The target is an Activator of Hsp90 ATPase 1 family protein from Actinomycetes, possibly a single domain of it: MGRTRDAGYQIGVSTTLDAPPEAVLGVLAGARGQECWLGEGARVDLEVGAVFSAADGSTGEVRGLGRGERIRVRRRRPDGRTTTQQVAVARRGARTVMVLHEEGLESPRERERRRAHWRGVAHRLVGLVEEAARTAAGAGG

The starting design is a 64-residue minibinder: MTEDERKNLALIAALERIFEEVVAEGGDRDELFKRALEAIAELDVKNPSDAAWDRWGELKSGLP

This is the structural model for those sequences.
């Protein structure tokens, strides 16, 4: 059993990056990062209430930003099902833990599919963060 | 027991303590999530388990 009263099934993946939280969050908030975790074609201004659509036909709305450490969106799939997705960062010394989380999933089987999805997204985001770090270091500032 | 399993058990225990603190302080689900992230980072949990996420969801349901 993994279902909760009002959150449905949940999945979260985390990874630790050798970059400060502001750099990781900058990637998550940027155009290339948004396409990774919100989907191809998605672009949204990060303010509560802002809406977006992705190439797969899904739509979403920004629901929360915390104090600048996370981005929470409500997503509606083309089939009408709704989940809540969020990306967040937490500092760990000179490094950052990045968490990708989704709730409102309807079954353990869906949770497994979303686990695979979010692991793939995390891998791509790590690549973007590493690329940004190399570009900053190579440019001398 | 693996290091990941040990860390996940510690995370679940931390979530339960955090929940009690948030309740005592009159906090909400956003505060619980924030502290859950801090616990993941502090304990260096590389792969929060399904059990840990399920526990967070159960605890969250007890908060506004």
């Amino acid at each position: 059993m993994g279902r909760t009263r009002d959150a449905g099934y949940q999945i979260g993946v985390s990874t630790t990056l050798d970059a400060p939280p502001e750099a990781v969050l900058g990637v998550l908030a940027g155009a290339r990062g948004q396409e990774c975790w919100l989907g191809e074609g998605a672009r949204v201004d990060l303010e509560v209430g802002a809406v977006f659509s992705a190439a797969d036909g899904s739509t979403g709305e920004v629901r929360g930003l915390g104090r600048g450490e996370r981005i929470r969106v409500r997503r509606r799939r083309p089939d009408g099902r709704t989940t809540t997705q969020q990306v967040a960062v937490a500092r760990r010394g000179a490094r950052t833990v990045m968490v990708l989380h989704e709730e409102g999933l309807e079954s353990p089987r869906e949770r497994e599919r979303r686990r695979a999805h979010w692991r793939g997204v995390a891998h791509r985001l790590v690549g973007l963060v590493e690329e940004a770090a190399r570009t900053a270091a190579g440019a001398g500032g | 027991m693996t290091e990941d399993e040990r860390k996940n058990l510690a995370l679940i225990a931390a979530l339960e303590r955090i929940f009690e603190e948030v309740v005592a302080e009159g906090g909400d689900r956003d505060e619980l999530f924030k502290r859950a992230l801090e616990a993941i980072a502090e304990l260096d949990v590389k792969n929060p388990s399904d059990a840990a996420w399920d526990r967070w969801g159960e605890l969250k349901s007890g908060l506004p």

The site lies across the target's β-strands, where small and nonpolar residues (Gly12, Ala88, Val97, Val99) sit alongside Arg70, Arg72 and Arg92. A target helix adds Arg111 and Arg115. The binder meets this surface with its second and third helices and the loop between them. All structures and binding effects here are computed, so experiments might tell a different story. Each round edits the best binder so far, the incumbent.

Does Phe33→Lys/Asp54→Ser bind more or less avidly than the starting design? Far less avidly, the prediction says. Phe33, on helix 2, rests against the target's Arg70, Gln86 and Ala88, while Asp54, on helix 3, forms a salt bridge with target Arg111. The variant cannot be placed on the target reliably, so there are no new contacts to inspect. Adding a positive charge and removing a negative one plausibly suits this arginine-rich surface poorly, though neither edit can be blamed alone. Both are dropped.

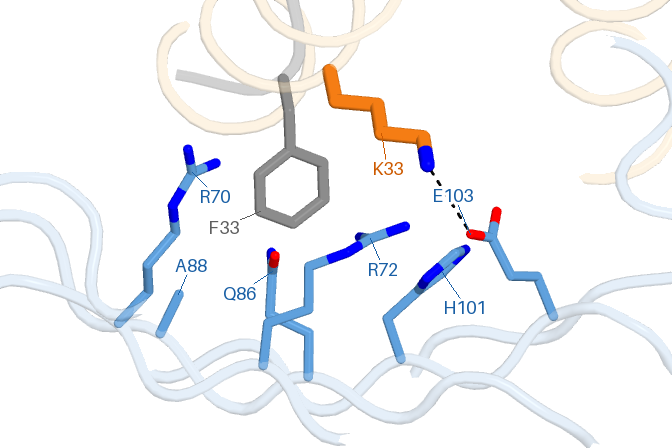
Phe33→Lys, with the old side chain in gray, the new one in orange, and target residues including Arg70, Gln86 and Ala88 in blue. Throughout, dashed lines are the polar contacts of just the one model drawn; the text goes by what most predictions agree on, which may be fewer bonds.

Would you expect Arg29→Glu/Phe33→Asp to destabilise the complex? No, its predicted stability stays about the same. Binder position 29 loses its salt bridge to target Asp6, and the new glutamate only grazes target Arg72. Asp33 trades the ring's packing for a salt bridge to that arginine, and the binder's Trp53 gains contact with target Gln10 and Ile11. Gains and losses may roughly cancel. The starting design remains the incumbent.

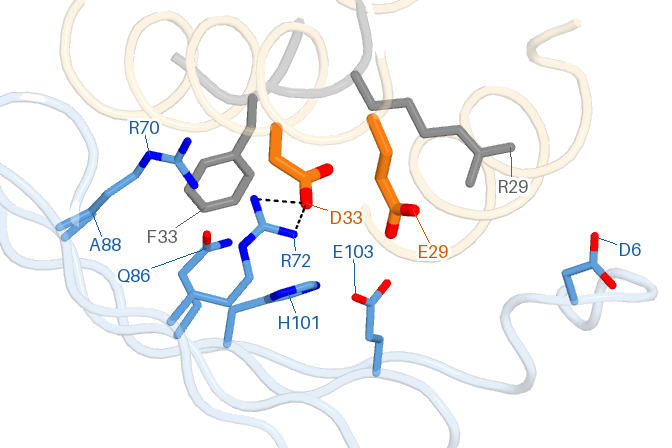
Arg29→Glu/Phe33→Asp, with target residues including Asp6, Arg70 and Arg72.

Is the Lys34→Arg variant a stronger or weaker binder? Stronger, as modelled. The lysine, on helix 2, has no lasting contact with the target, whereas the arginine lies against Arg67 in a target loop. That brings two positive charges together, but the flat ends of arginine side chains can stack, and the added contact may outweigh the repulsion. Arg34 joins the incumbent.

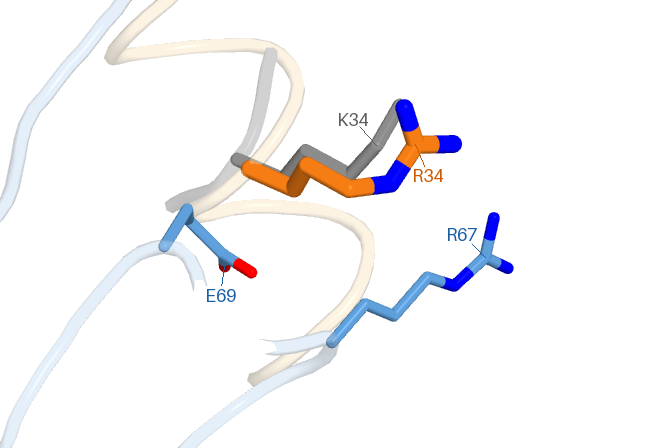
Lys34→Arg beside the target's Arg67 and Glu69.

Does Asp44→Lys raise, lower or preserve binding? It is predicted to preserve it. Asp44, in the binder's loop, both leans on target Arg92 and forms a salt bridge with it. Lysine keeps the contact but loses the bridge. Since even a charge reversal makes little difference, this ion pair probably contributes little. Asp44 stays.

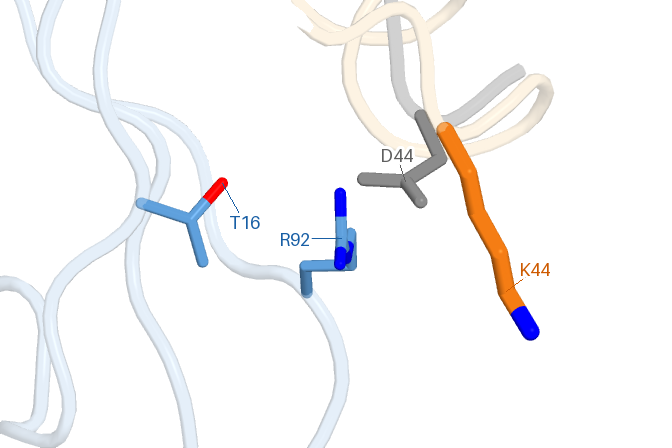
Asp44→Lys with the target's Thr16 and Arg92.

Trp53→His: keep or toss? Either, as computed binding is about unchanged. The tryptophan, on helix 3, covers the target's Gly12, Val99 and His101 and hydrogen-bonds to the Gly12 backbone. Histidine retains that bond while settling against target Gln10, Ile11 and Gly12, although the binder's Asp30 loses its packing against target Arg70. A smaller ring that can still donate a hydrogen bond seems to be enough. With nothing gained, the incumbent keeps Trp53.

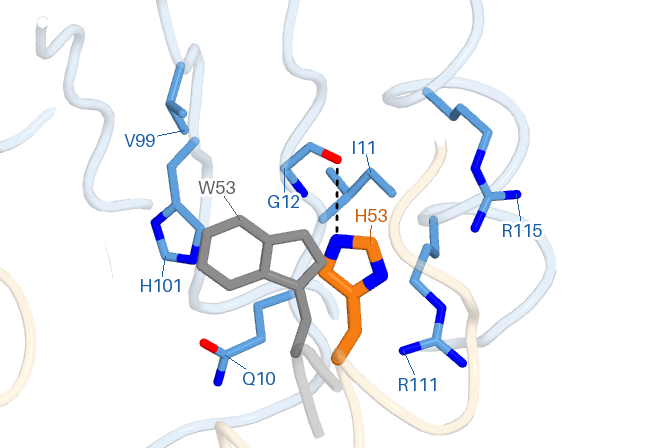
Trp53→His among target residues including Gln10, Ile11, Gly12, Val99 and His101.

Does Leu37→Met/Trp53→Thr hold the target more or less avidly than the incumbent? Less avidly, by prediction. On helix 2, methionine keeps leucine's contacts with target Ala88 and Val99 and extends to Val89 and Ala90. Threonine at binder position 53, however, loses the backbone hydrogen bond and only brushes the target's Gln10, Gly12 and Arg111. Losing the ring is a plausible cause, but the methionine may share the blame. Neither edit is kept.

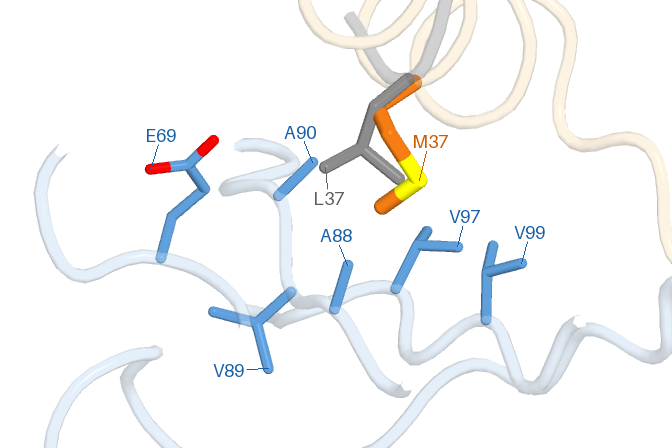
Leu37→Met with target residues including Ala88, Val89, Ala90 and Val99.

Is Ala41→Glu likely to destabilise the complex? Yes, and the predicted loss is large. Ala41, on helix 2, tucks against target Val97 and makes a backbone hydrogen bond to target Arg92. Glutamate touches Arg92 but forms no salt bridge, and both original interactions vanish. The binder's Leu37 and Asp44 also lose packing against target Ala88 and Arg92, respectively. The spot appears too tight for a long, charged side chain, even with an opposite charge nearby. Ala41 stays.

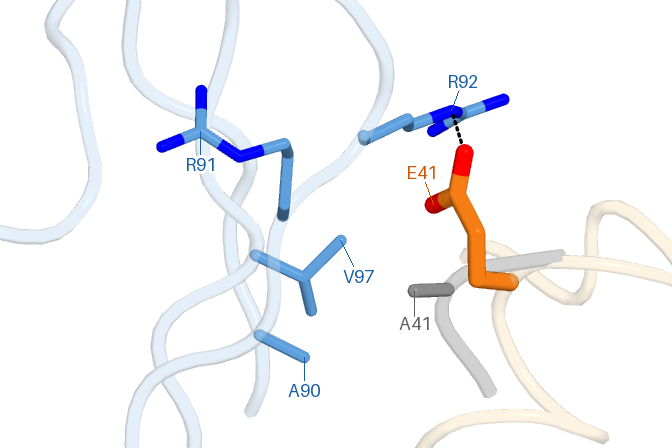
Ala41→Glu with the target's Ala90, Arg91, Arg92 and Val97.

Does Leu37→Val make a stronger or weaker binder? A stronger one, in the model. Valine touches the same target residues, Ala88 and Val99, and the gains appear elsewhere: the binder's Phe33, Arg34 and Pro48 pick up contacts with target His101, Glu69 and Ser14, respectively. A shorter nonpolar side chain may let the binder sit more snugly on the strands. Val37 is carried forward with Arg34.

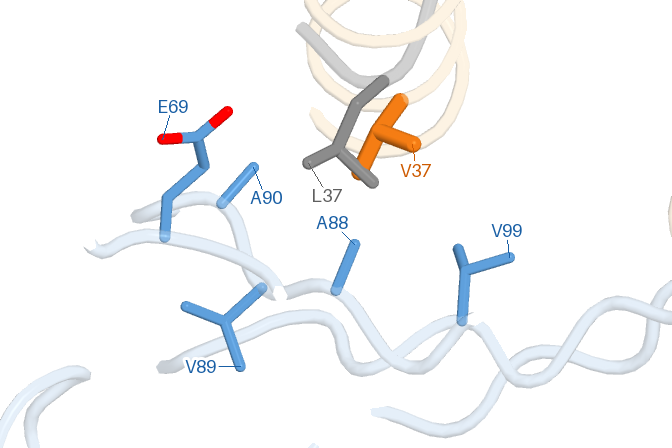
Leu37→Val with target residues including Glu69, Ala88 and Val99.

Will Glu58→Thr raise binding, lower it or leave it alone? The expected binding hardly moves. Glu58, on helix 3, touches Met1 at the very start of the target chain, and threonine finds no consistent partner. Chain ends are often mobile, which may be why this contact is so cheap to lose. The incumbent is unchanged.

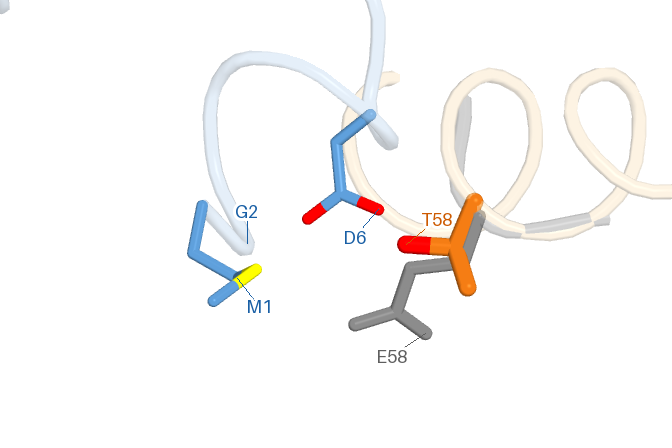
Glu58→Thr with the target's Met1, Gly2 and Asp6.

Keep or toss Asn47→Glu/Ser61→Tyr? Either would do, since predicted binding is about level. Both original residues only skim the target. Glu47, in the binder's loop, now forms a salt bridge with target Arg119, and Tyr61, on helix 3, lies against target Ala7 and hydrogen-bonds to its backbone. Meanwhile the binder's Val37 loses contact with target Ala88, so gains at the rim may be offset in the middle. The pair is not adopted.

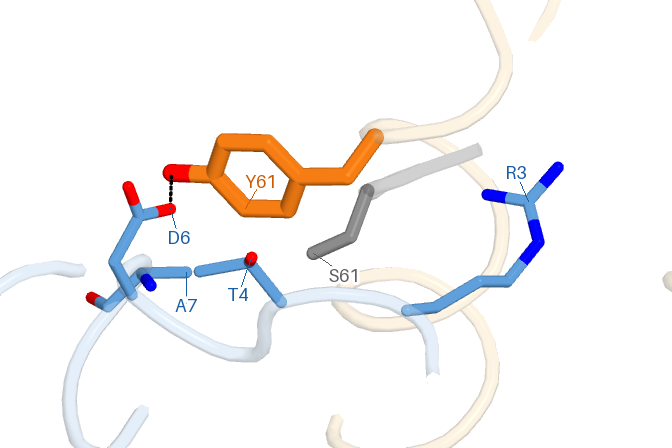
Ser61→Tyr with the target's Arg3, Thr4, Asp6 and Ala7.

Does the Lys60→Tyr variant bind more or less avidly? Less avidly, as computed. Lys60, on helix 3, makes a salt bridge with target Glu103. Tyrosine rests against that glutamate and hydrogen-bonds to both it and target Arg72. Elsewhere, the binder's Trp56 gains a hydrogen bond to target His101, while its Asp50 loses packing against target Arg111. The new hydrogen bonds apparently cannot make up for the lost charge pair and the altered fit. Lys60 stays.

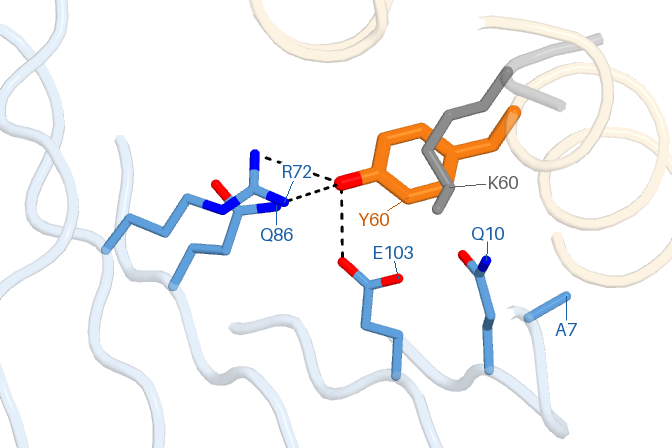
Lys60→Tyr with target residues including Arg72 and Glu103.

Would Arg34→Met/Glu38→Gly destabilise the complex? No, modelled stability is much the same. Methionine leaves target Arg67, keeps Glu69 and reaches Arg70 and Ala88. Binder position 38, a turn further along helix 2, hardly meets target Ala90 with either residue. The binder's Glu31 loses its salt bridge to target Arg67, and its Trp53 swaps target Val99 for Ile11. This looks like an even trade of contacts, and the incumbent stands.

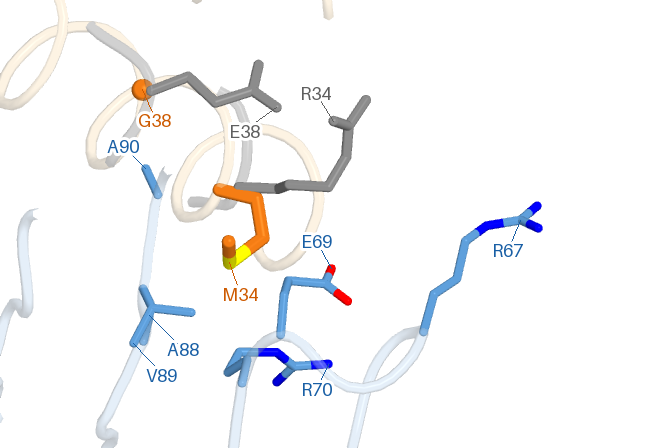
Arg34→Met/Glu38→Gly with target residues including Arg67, Glu69, Arg70, Ala88 and Ala90.

Is the Asp30→Gly variant stronger or weaker than the incumbent? Neither: it is predicted to be about on par. Asp30, on helix 2, forms salt bridges with the target's Arg70 and Arg72, whereas glycine scarcely reaches Arg70. The contacts alone do not explain why this costs so little, though exposed charges often do nearly as well surrounded by water. Asp30 is retained.

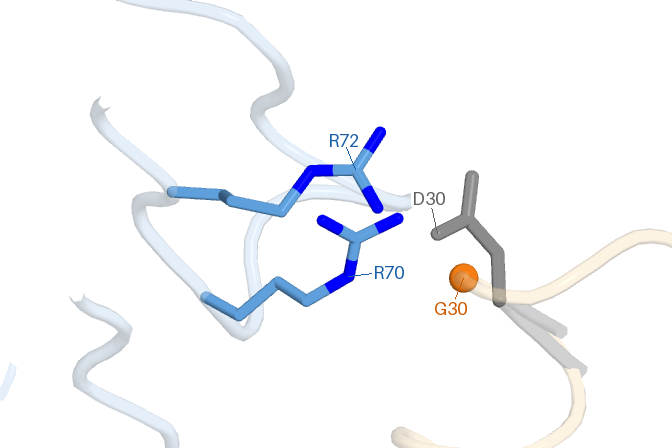
Asp30→Gly with the target's Arg70 and Arg72.

Does Val37→Glu raise, lower or preserve binding? It lowers predicted binding sharply. Glutamate still touches target Val99, but leaves Ala88 and forms a salt bridge with Arg70. The binder's Asp30 loses its own bridge to that arginine, and its Arg34 ends up close to the same positive charge while pairing with target Glu69. The likely problem is a charged group over a nonpolar patch, a cost the reshuffled salt bridges do not repay. Val37 stays.

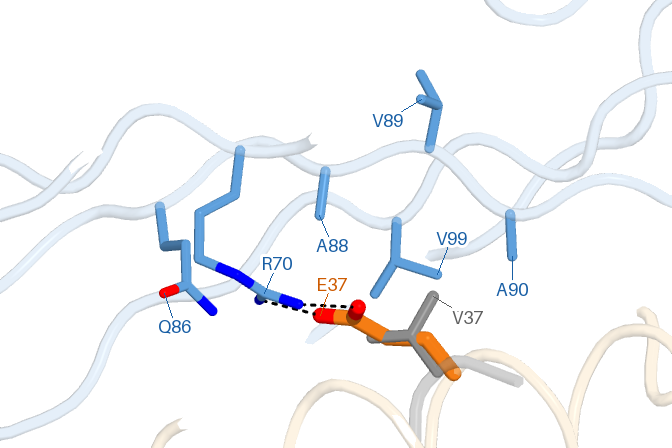
Val37→Glu with target residues including Arg70, Ala88 and Val99.

Glu38→Gln/Trp56→Tyr: keep or toss? Keep, because predicted binding improves. Glutamine, like glutamate, only grazes target Ala90, and tyrosine on helix 3 rests against target Gln10 just as tryptophan does in the incumbent. The visible gain is that the binder's Trp53 now reaches target Ile11. These contacts do little to explain the result, and neither edit can claim the credit alone. Both join the incumbent.

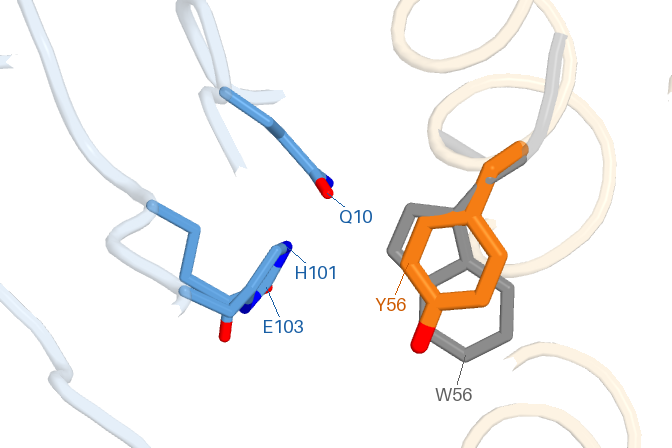
Trp56→Tyr with the target's Gln10, His101 and Glu103.

Does Leu9→Ala/Ala24→Arg bind more or less avidly than this new incumbent? About equally, the model suggests. Both positions lie on the binder's first helix, and neither has a persistent target contact before or after, which probably explains the indifference. The edits are left out.

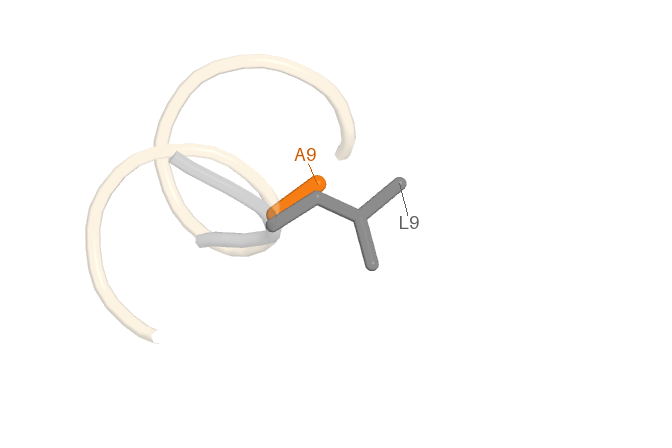
Leu9→Ala, with no target residue near enough to be drawn.

The best design overall carries Lys34→Arg/Leu37→Val/Glu38→Gln/Trp56→Tyr. Its interface is modelled with confidence, and it is predicted to bind far better than the start.

Its sequence is: MTEDERKNLALIAALERIFEEVVAEGGDRDELFRRAVQAIAELDVKNPSDAAWDRYGELKSGLP

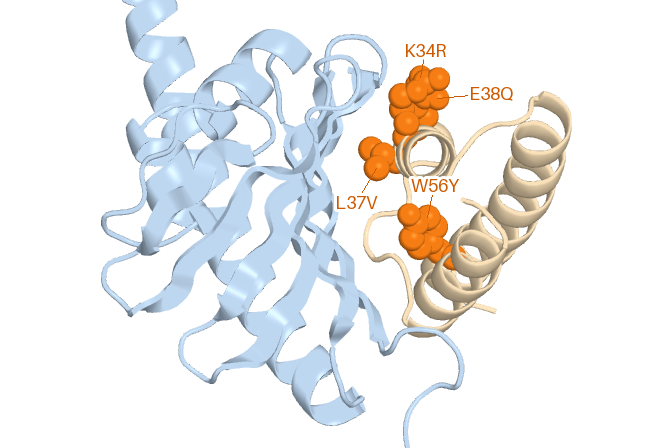
The whole final complex, with the target in pale blue, the binder in pale orange and the side chains that differ from the start as orange spheres.

So what does this target want from a binder? The predictions favor a helix 2 that lies close against the strands, with compact nonpolar side chains: valine at 37 over target Ala88 and Val99, and alanine at 41 against target Val97. Arginine does better than lysine at binder position 34. Phenylalanine at 33 supplies broad packing, although aspartate is tolerated there alongside Arg29→Glu.

On helix 3, the predictions favor a ring at 53 that can hydrogen-bond to the target's Gly12 backbone, either tryptophan or histidine, and a lysine at 60 to pair with target Glu103. The binder's Tyr56 and Gln38 are favored as a pair. Binder positions 30, 44 and 58 each tolerate the edit tried, so a visible contact, even a salt bridge, need not be an important one.

Above all, the predictions argue against glutamate at binder positions 37 and 41, however inviting the target's arginines look. They also disfavor tyrosine at 60, Leu37→Met/Trp53→Thr and, strongly, Phe33→Lys/Asp54→Ser.